Editing a minibinder against a DUF7669 domain-containing protein from Deinococcus sedimenti

Target sequence: MMHSHTLILEVMLALHAAGEVPFRASDVYRVLQQRSAPYKEMSVRTSIYSQTLTLKGGELIALQRIGRGTYQVADPDAAHAALQAAQQSG

Starting binder, 68 residues: SVERDLRESLGDEGLELLRREIRTSPREAMRHINSMVSAIREKLGEPAAREARRFFGRLRAEVRRAMQ

Backbone model:
């Protein structure tokens, strides 16, 4: 299995690049299903929530929840940096 | 508050999915709950984690019963 957090972050960045602002957690799950990724929807939702917490602490939030199950990539450069760091840690 | 953040992050859809997961895969449901509490503890501290555990209290009890 590929690293689920990394793939999920990659899908969120792809949705952002496609102009899906905002996007829903279910949109991320749908893209993962289309890519035949074997993740349950609750696993995807948990990962997204955990990633919204990772960049908190008084710094810019790269991923932001803006409503019930609704998110955006607020800082694409920070999100790309997080993706690269996760891939290198591997 | 932690309770509001969790309720809005999960939404009605997320809570419904979690309740279904409790019935069908209770070990997975507990894993997801524990993962969210752990992420909160790591980034926001133990007081926030305690609030999260209280929010999930009834659901965690349901999971334990389903695992028996």
């Amino acid at each position: 299995m590929m690293h689920s957090h990394t793939l999920i972050l990659e899908v969120m960045l792809a949705l952002h690049a496609a102009g899906e602002v905002p996007f829903r957690a279910s949109d991320v799950y749908r893209v993962l299903q289309q890519r035949s990724a074997p993740y349950k929807e609750m696993s995807v939702r948990t990962s997204i929530y955990s990633q919204t917490l990772t960049l908190k602490g008084g710094e810019l939030i790269a991923l932001q929840r803006i409503g019930r199950g609704t998110y955006q990539v607020a800082d694409p450069d920070a999100a790309h940096a997080a993706l690269q760091a996760a891939q290198q840690s591997g | 508050s932690v309770e509001r953040d969790l309720r809005e992050s999960l939404g009605d859809e997320g809570l419904e999915l979690l309740r279904r997961e409790i019935r069908t895969s209770p070990r997975e449901a507990m894993r997801h709950i524990n993962s969210m509490v752990s992420a909160i503890r790591e980034k926001l501290g133990e007081p926030a984690a305690r609030e999260a555990r209280r929010f999930f209290g009834r659901l965690r009890a349901e999971v334990r019963r389903a695992m028996q």

The site was largely helical. It included the target's Glu41, Met42, Ser43, Arg45, Thr46, Tyr49, Ser50 and Leu53, with His5, Arg24 and a strand-and-loop stretch from Arg65 to Tyr71 also contributing. The binder met it with three helices. All structures and outcomes described here were predicted computationally, and none was measured. Each variant was built on and compared with the best design so far, called the reference.

I40L changed an isoleucine in the binder's third helix that lay against the target's Tyr49. Predicted binding was essentially unchanged, and the starting design remained the reference. Leucine rested on the target's Leu53 instead, so one hydrophobic contact may simply have replaced another.

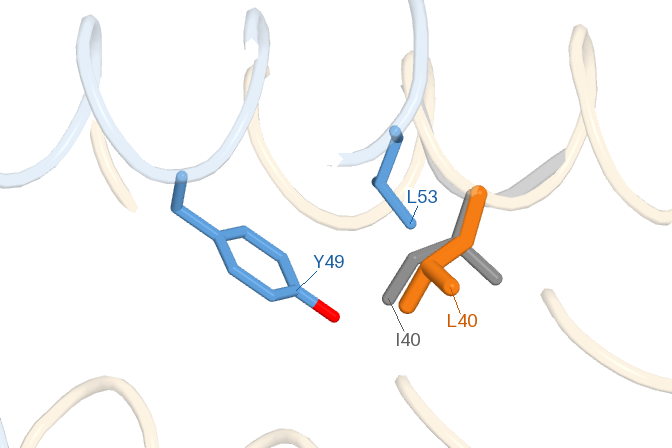
I40L with the target's Tyr49 and Leu53, the old side chain in gray, the new one in orange and target residues in blue. The close-ups each come from a single predicted structure, whose polar contacts are dashed; only those that persist from model to model count as bonds in the text.

L17V shortened a leucine in the second helix that touched the target's Glu41 and Arg45. This was predicted to be advantageous, and the variant became the reference. Valine contacted the target's Glu41 and Met42, while the binder's Lys43 lost touch with the target's Thr54. A compact hydrophobic side chain probably fitted better beside the greasy Met42.

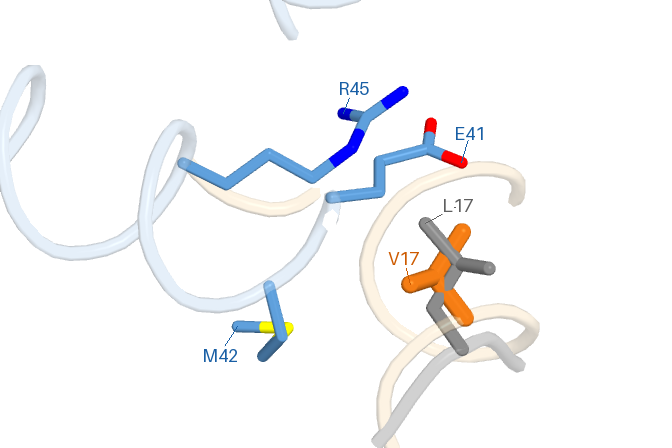
L17V with the target's Glu41, Met42 and Arg45.

L10I altered a first-helix leucine that only grazed the target's Met42 and Arg45. The swap was predicted to be tolerated but was not kept. Isoleucine brushed Arg45 alone, and the binder's Glu8 and Lys43 picked up contacts with the target's Arg65 and Thr54, respectively. A conservative edit with so little direct contact presumably had little to change.

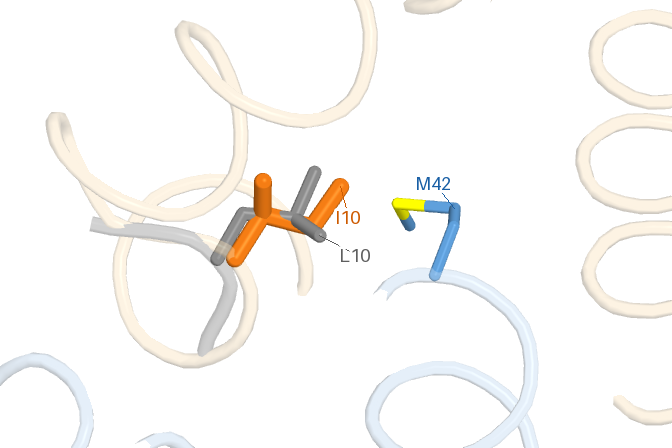
L10I beside the target's Met42.

S35Y put a large aromatic residue in the third helix, where serine had scarcely reached the target's Thr46. Predicted binding improved, and Tyr35 was carried forward. It lay against the target's His5, Thr46 and Ser50 and hydrogen-bonded to His5. The ring seemed to cover surface that serine had been too small to use.

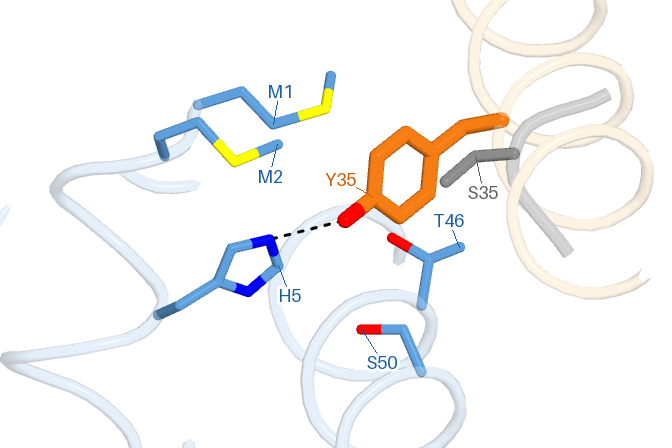
S35Y with the target's His5, Thr46 and Ser50.

I40M replaced the binder isoleucine resting on the target's Tyr49 with an unbranched, flexible residue. Predicted binding was reduced, so Ile40 stayed. Methionine made only glancing contact with the target's Tyr49 and Leu53, and the hydrogen bond from the binder's Asp5 to Tyr49 disappeared. Taken with I40L, this suggested that the position needed firm contact with at least one of those two target residues.

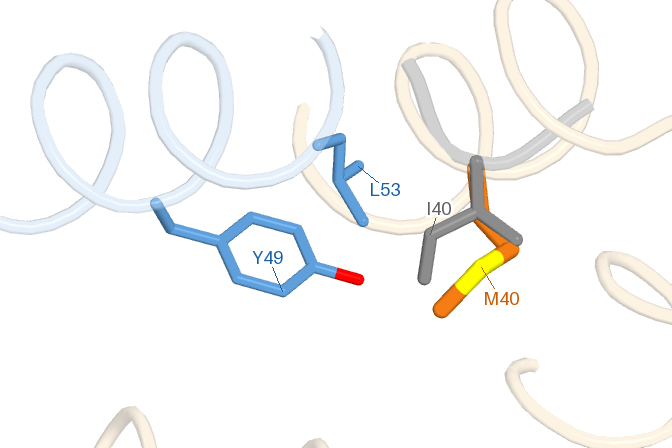
I40M with the target's Tyr49 and Leu53.

L18Q introduced an amide in the second helix, where leucine sat against the target's Met42. The edit was predicted to be damaging and was dropped. Glutamine still touched Met42, so the likely cost was chemical: a polar group is a poorer partner for methionine than a hydrocarbon is.

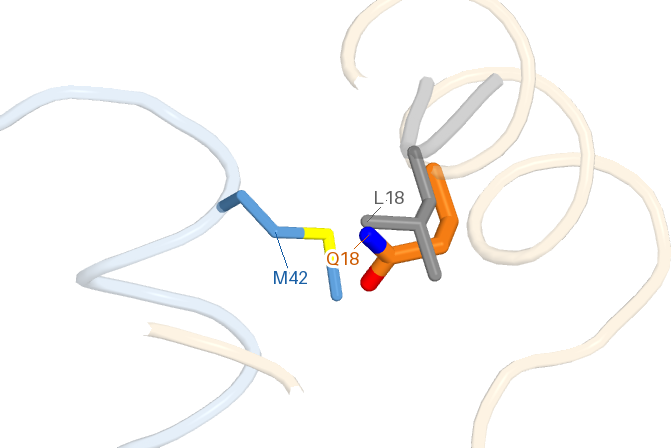
L18Q beside the target's Met42.

L6R placed a positive charge in the first helix, at a leucine that leaned on the target's Tyr49. It reduced predicted binding, and the reference stood. Arginine kept the Tyr49 contact, and the binder's Leu10 and Ile40 gained contacts with the target's Tyr49 and Leu53, respectively, but the binder's Asp5 lost its hydrogen bond to Tyr49. The long, charged side chain may have disturbed the fit around that ring.

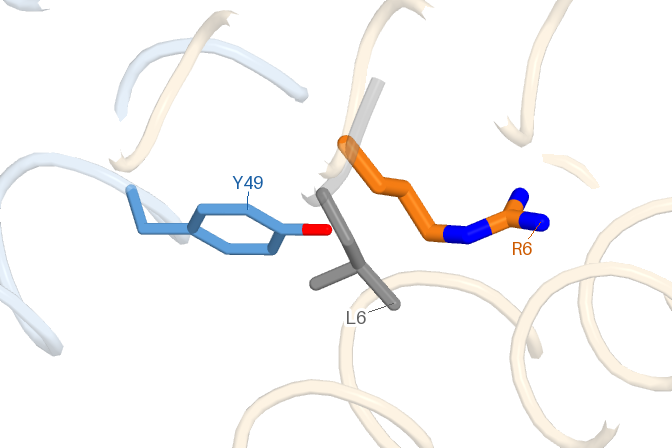
L6R beside the target's Tyr49.

V17M lengthened the binder valine that touched the target's Glu41 and Met42. Predicted binding fell, and valine was retained. Methionine kept both contacts and added the target's Arg45, so touching more of the target did not in itself help. The space probably suited a shorter, more rigid side chain.

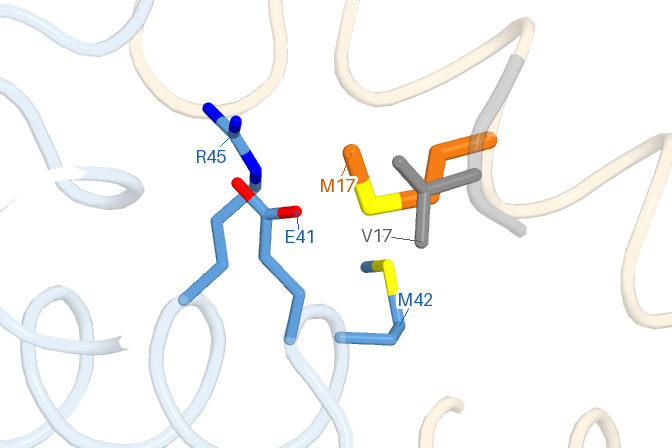
V17M with the target's Glu41, Met42 and Arg45.

Y35F removed the hydroxyl from the binder tyrosine that hydrogen-bonded to the target's His5 and covered Thr46 and Ser50. Predicted binding was about the same, and the reference kept tyrosine. Phenylalanine lay against the same target residues without the hydrogen bond, which implied that the ring supplied most of the benefit of S35Y.

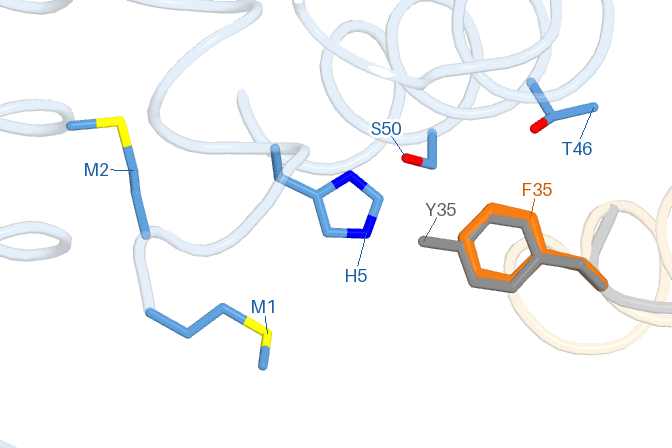
Y35F with the target's His5, Thr46 and Ser50.

A39S added a hydroxyl to a third-helix alanine that by then only skimmed the target's Ser50 and Leu53. It was predicted to be tolerated and was not adopted. Serine formed a hydrogen bond to Ser50, but such a bond often does little more than replace one made with water, which could explain the lack of gain.

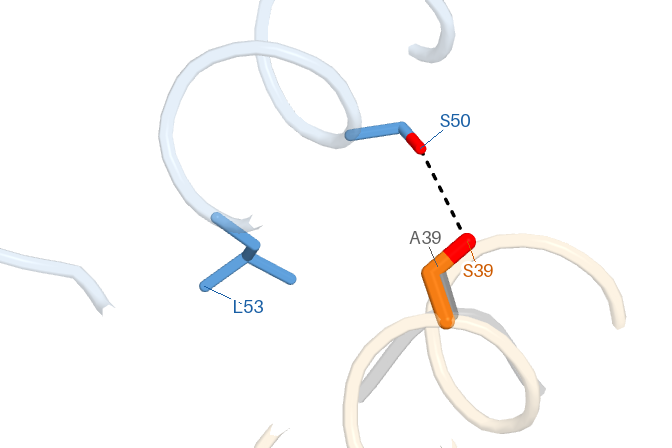
A39S with the target's Ser50 and Leu53.

V17L restored the original leucine in place of the binder valine contacting the target's Glu41 and Met42. The reversal was predicted to be damaging, so Val17 remained. Leucine again touched the target's Glu41 and Arg45 rather than Met42, and the binder's Lys43 regained the target's Thr54. With both leucine and methionine trailing valine, a small side chain looked like the better fit.

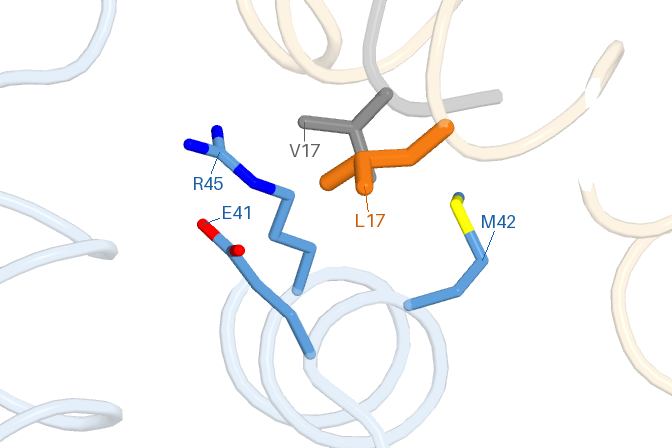
V17L with the target's Glu41, Met42 and Arg45.

G11A+A39D+L44F changed three binder positions together. Gly11, in a loop, had no consistent target contact. In the third helix, Ala39 lightly touched the target's Ser50 and Leu53, and Leu44 just reached Leu53. The combination improved predicted binding and became the reference. Ala11 grazed the target's Arg68 and Gly69, Asp39 hydrogen-bonded to Ser50 and pressed against Ser50 and Leu53, and Phe44 settled on Leu53. The binder's Val17 also gained contact with the target's Arg45. Fuller coverage of Leu53 was a plausible reason, but no single edit could be credited.

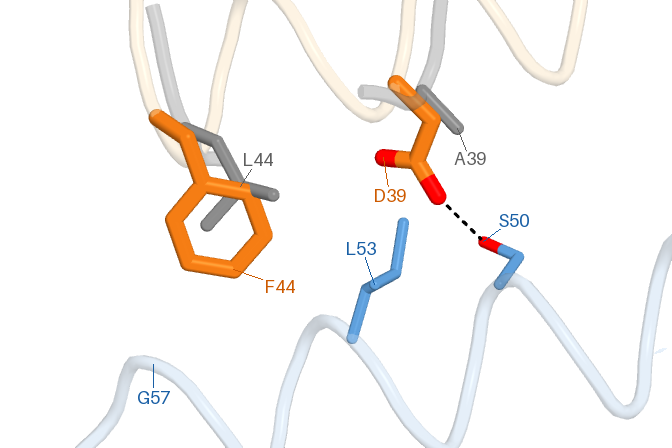
A39D+L44F with the target's Ser50, Leu53 and Gly57.

L6V shortened the binder leucine lying on the target's Tyr49. Predicted binding was greatly reduced, and the edit was discarded. Valine still touched Tyr49, and the only contact lost was between the binder's Val17 and the target's Arg45, which hardly explained so large a drop. Since arginine had also done worse, leucine's particular size and shape may have mattered here.

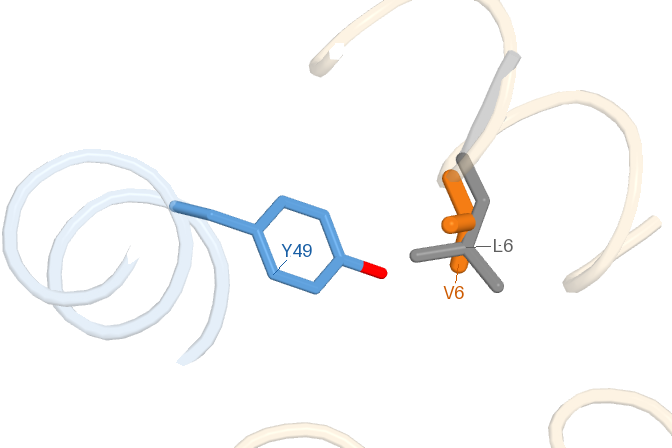
L6V beside the target's Tyr49.

A11N put a larger, polar residue in the binder's loop, where alanine brushed the target's Arg68 and Gly69. This was predicted to be severely damaging, and Ala11 stayed. The variant could not be placed reliably on the target, so there were no new contacts to interpret. One possibility was that the gap beside the target's loop had room only for something as small as glycine or alanine.

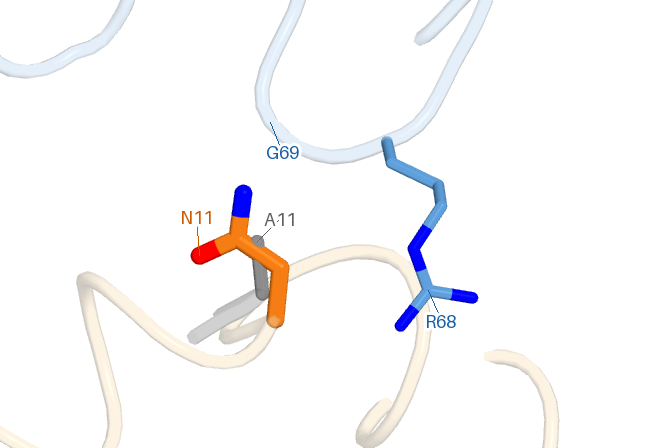
A11N with the target's Arg68 and Gly69.

E13D+E21D+H32Y shortened two acidic residues in the second helix and enlarged a ring in the third. The binder's Glu13 had formed a salt bridge with the target's Arg24, Glu21 had rested on Met42, and His32 had touched Met42 and Ser43 while hydrogen-bonding to Ser43. Predicted binding dropped sharply, and none of the edits was kept. Asp13 lost the salt bridge and only grazed the target's Arg45, Asp21 scarcely reached Met42, and Tyr32 kept its packing but not the hydrogen bond.

Neighboring contacts shifted too. The binder's Asp12 traded its salt bridge with the target's Arg68 for one with Arg45. The binder's Glu8 gained a salt bridge to Arg65 but stopped packing against Arg68, its Ser9 lost a backbone hydrogen bond with the target's Tyr71, and its Glu28 met the target's Lys40. Shorter reach and a disrupted polar network were likely causes, though the blame could not be divided among the edits.

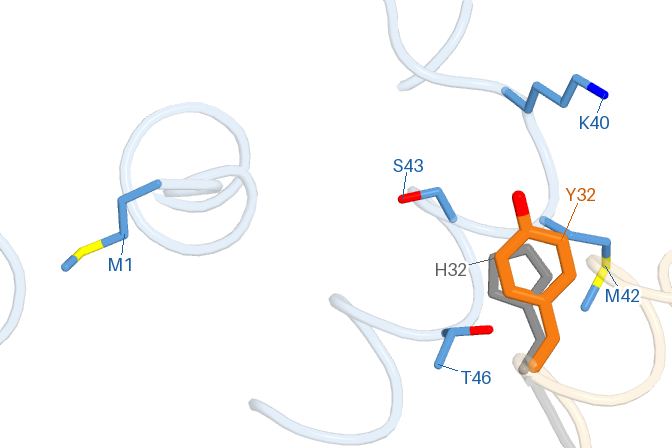
H32Y with the target's Lys40, Met42, Ser43 and Thr46.

L6M+R7S+F44Y altered the binder's Leu6, which lay on the target's Tyr49, its Arg7, which lightly touched Arg68, and its Phe44, which lay on Leu53. Together they were predicted to be highly damaging, so the reference was left alone. No dependable bound arrangement emerged. The earlier sensitivity of Leu6 made L6M a suspect, but the other two edits could equally have contributed.

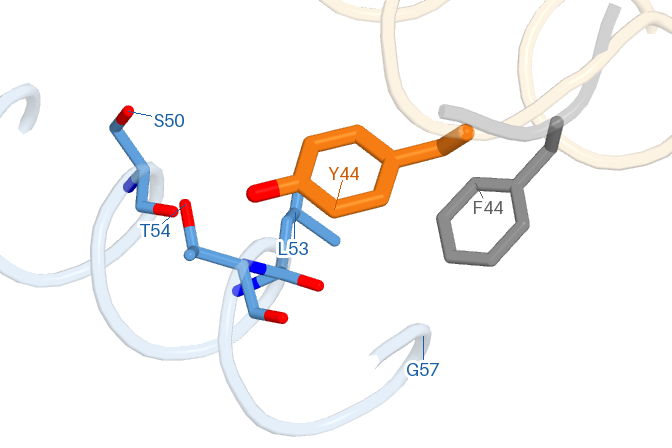
F44Y, with the variant superimposed on the reference's pose, beside the target's Ser50, Leu53, Thr54 and Gly57.

D39I put a branched hydrophobic residue where the binder's aspartate hydrogen-bonded to the target's Ser50 and touched Ser50 and Leu53. Predicted binding improved, making this variant the reference. Isoleucine gave up the hydrogen bond but lay against both residues, and the binder's Tyr35 recovered its packing on Ser50. Together with the neutral A39S, this suggested that nonpolar bulk beside Leu53 was worth more than a hydrogen bond to Ser50.

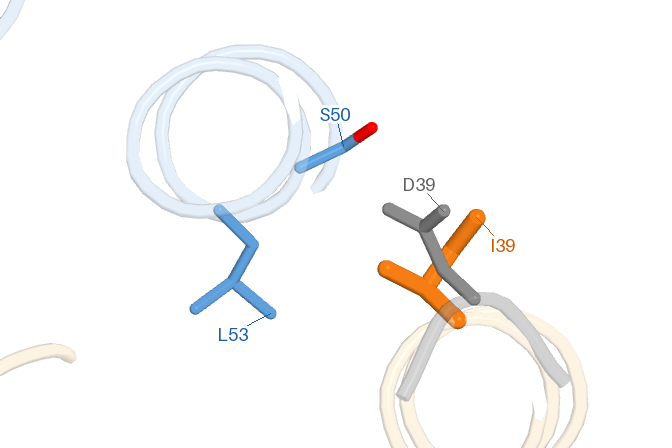
D39I with the target's Ser50 and Leu53.

E8D shortened a first-helix glutamate that lay against and formed salt bridges with the target's Arg65 and Arg68, while its backbone hydrogen-bonded to that of Gly69. Predicted binding was effectively unchanged, and Glu8 was retained. Aspartate no longer packed against Arg68 but preserved the salt bridges and the backbone bond, and the binder's Lys43 regained the target's Thr54. Charge apparently mattered more than length here.

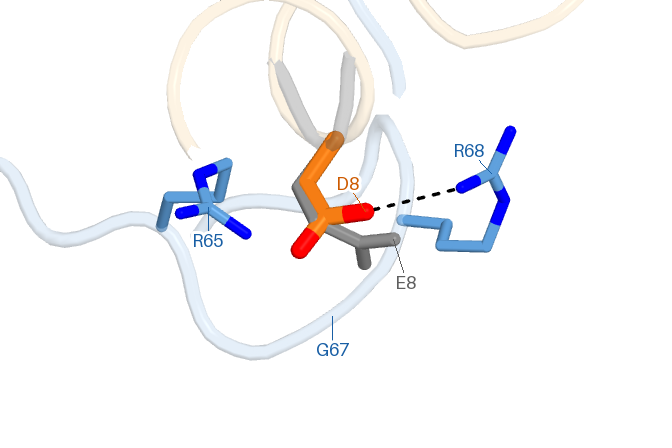
E8D with the target's Arg65, Gly67 and Arg68.

The best design overall was the D39I variant, which differed from the start by G11A+L17V+S35Y+A39I+L44F. Its predicted binding was greatly improved over the starting design, and its interface was modelled with confidence.

Final sequence: SVERDLRESLADEGLEVLRREIRTSPREAMRHINYMVSIIREKFGEPAAREARRFFGRLRAEVRRAMQ

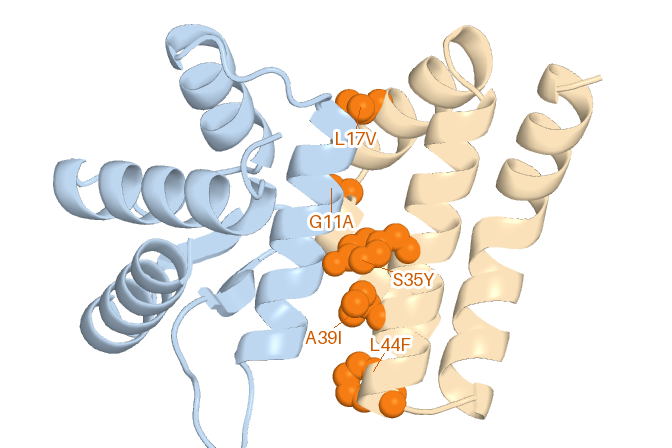
The whole final complex, with the target in pale blue, the binder in pale orange and side chains that differ from the start as orange spheres.

For this target, the predictions favored well-fitted hydrophobic contacts along its helical surface. Around the target's Tyr49, the binder used Leu6, Met36 and Ile40, with leucine also acceptable at 40. Over the target's Ser50 and Leu53, it did best with Ile39, alongside a Phe44 that was never tested alone. Binder position 35 called for an aromatic ring near the target's His5, with the hydroxyl optional. Beside the target's Met42, the preferred residues were a compact valine at 17 and a nonpolar leucine at 18.

The favored design also paired binder Asp5, Glu8, Asp12 and Glu13 with the target's Arg65, Arg68 and Arg24, with either acidic residue serving at 8. Binder Arg20 paired with the target's Glu41, and binder His32 hydrogen-bonded to the target's Ser43, although most of these polar contacts were not tested individually. The predictions argued against arginine or valine at binder position 6, asparagine at 11, longer side chains at 17, glutamine at 18, methionine at 40, and the combinations E13D+E21D+H32Y and L6M+R7S+F44Y.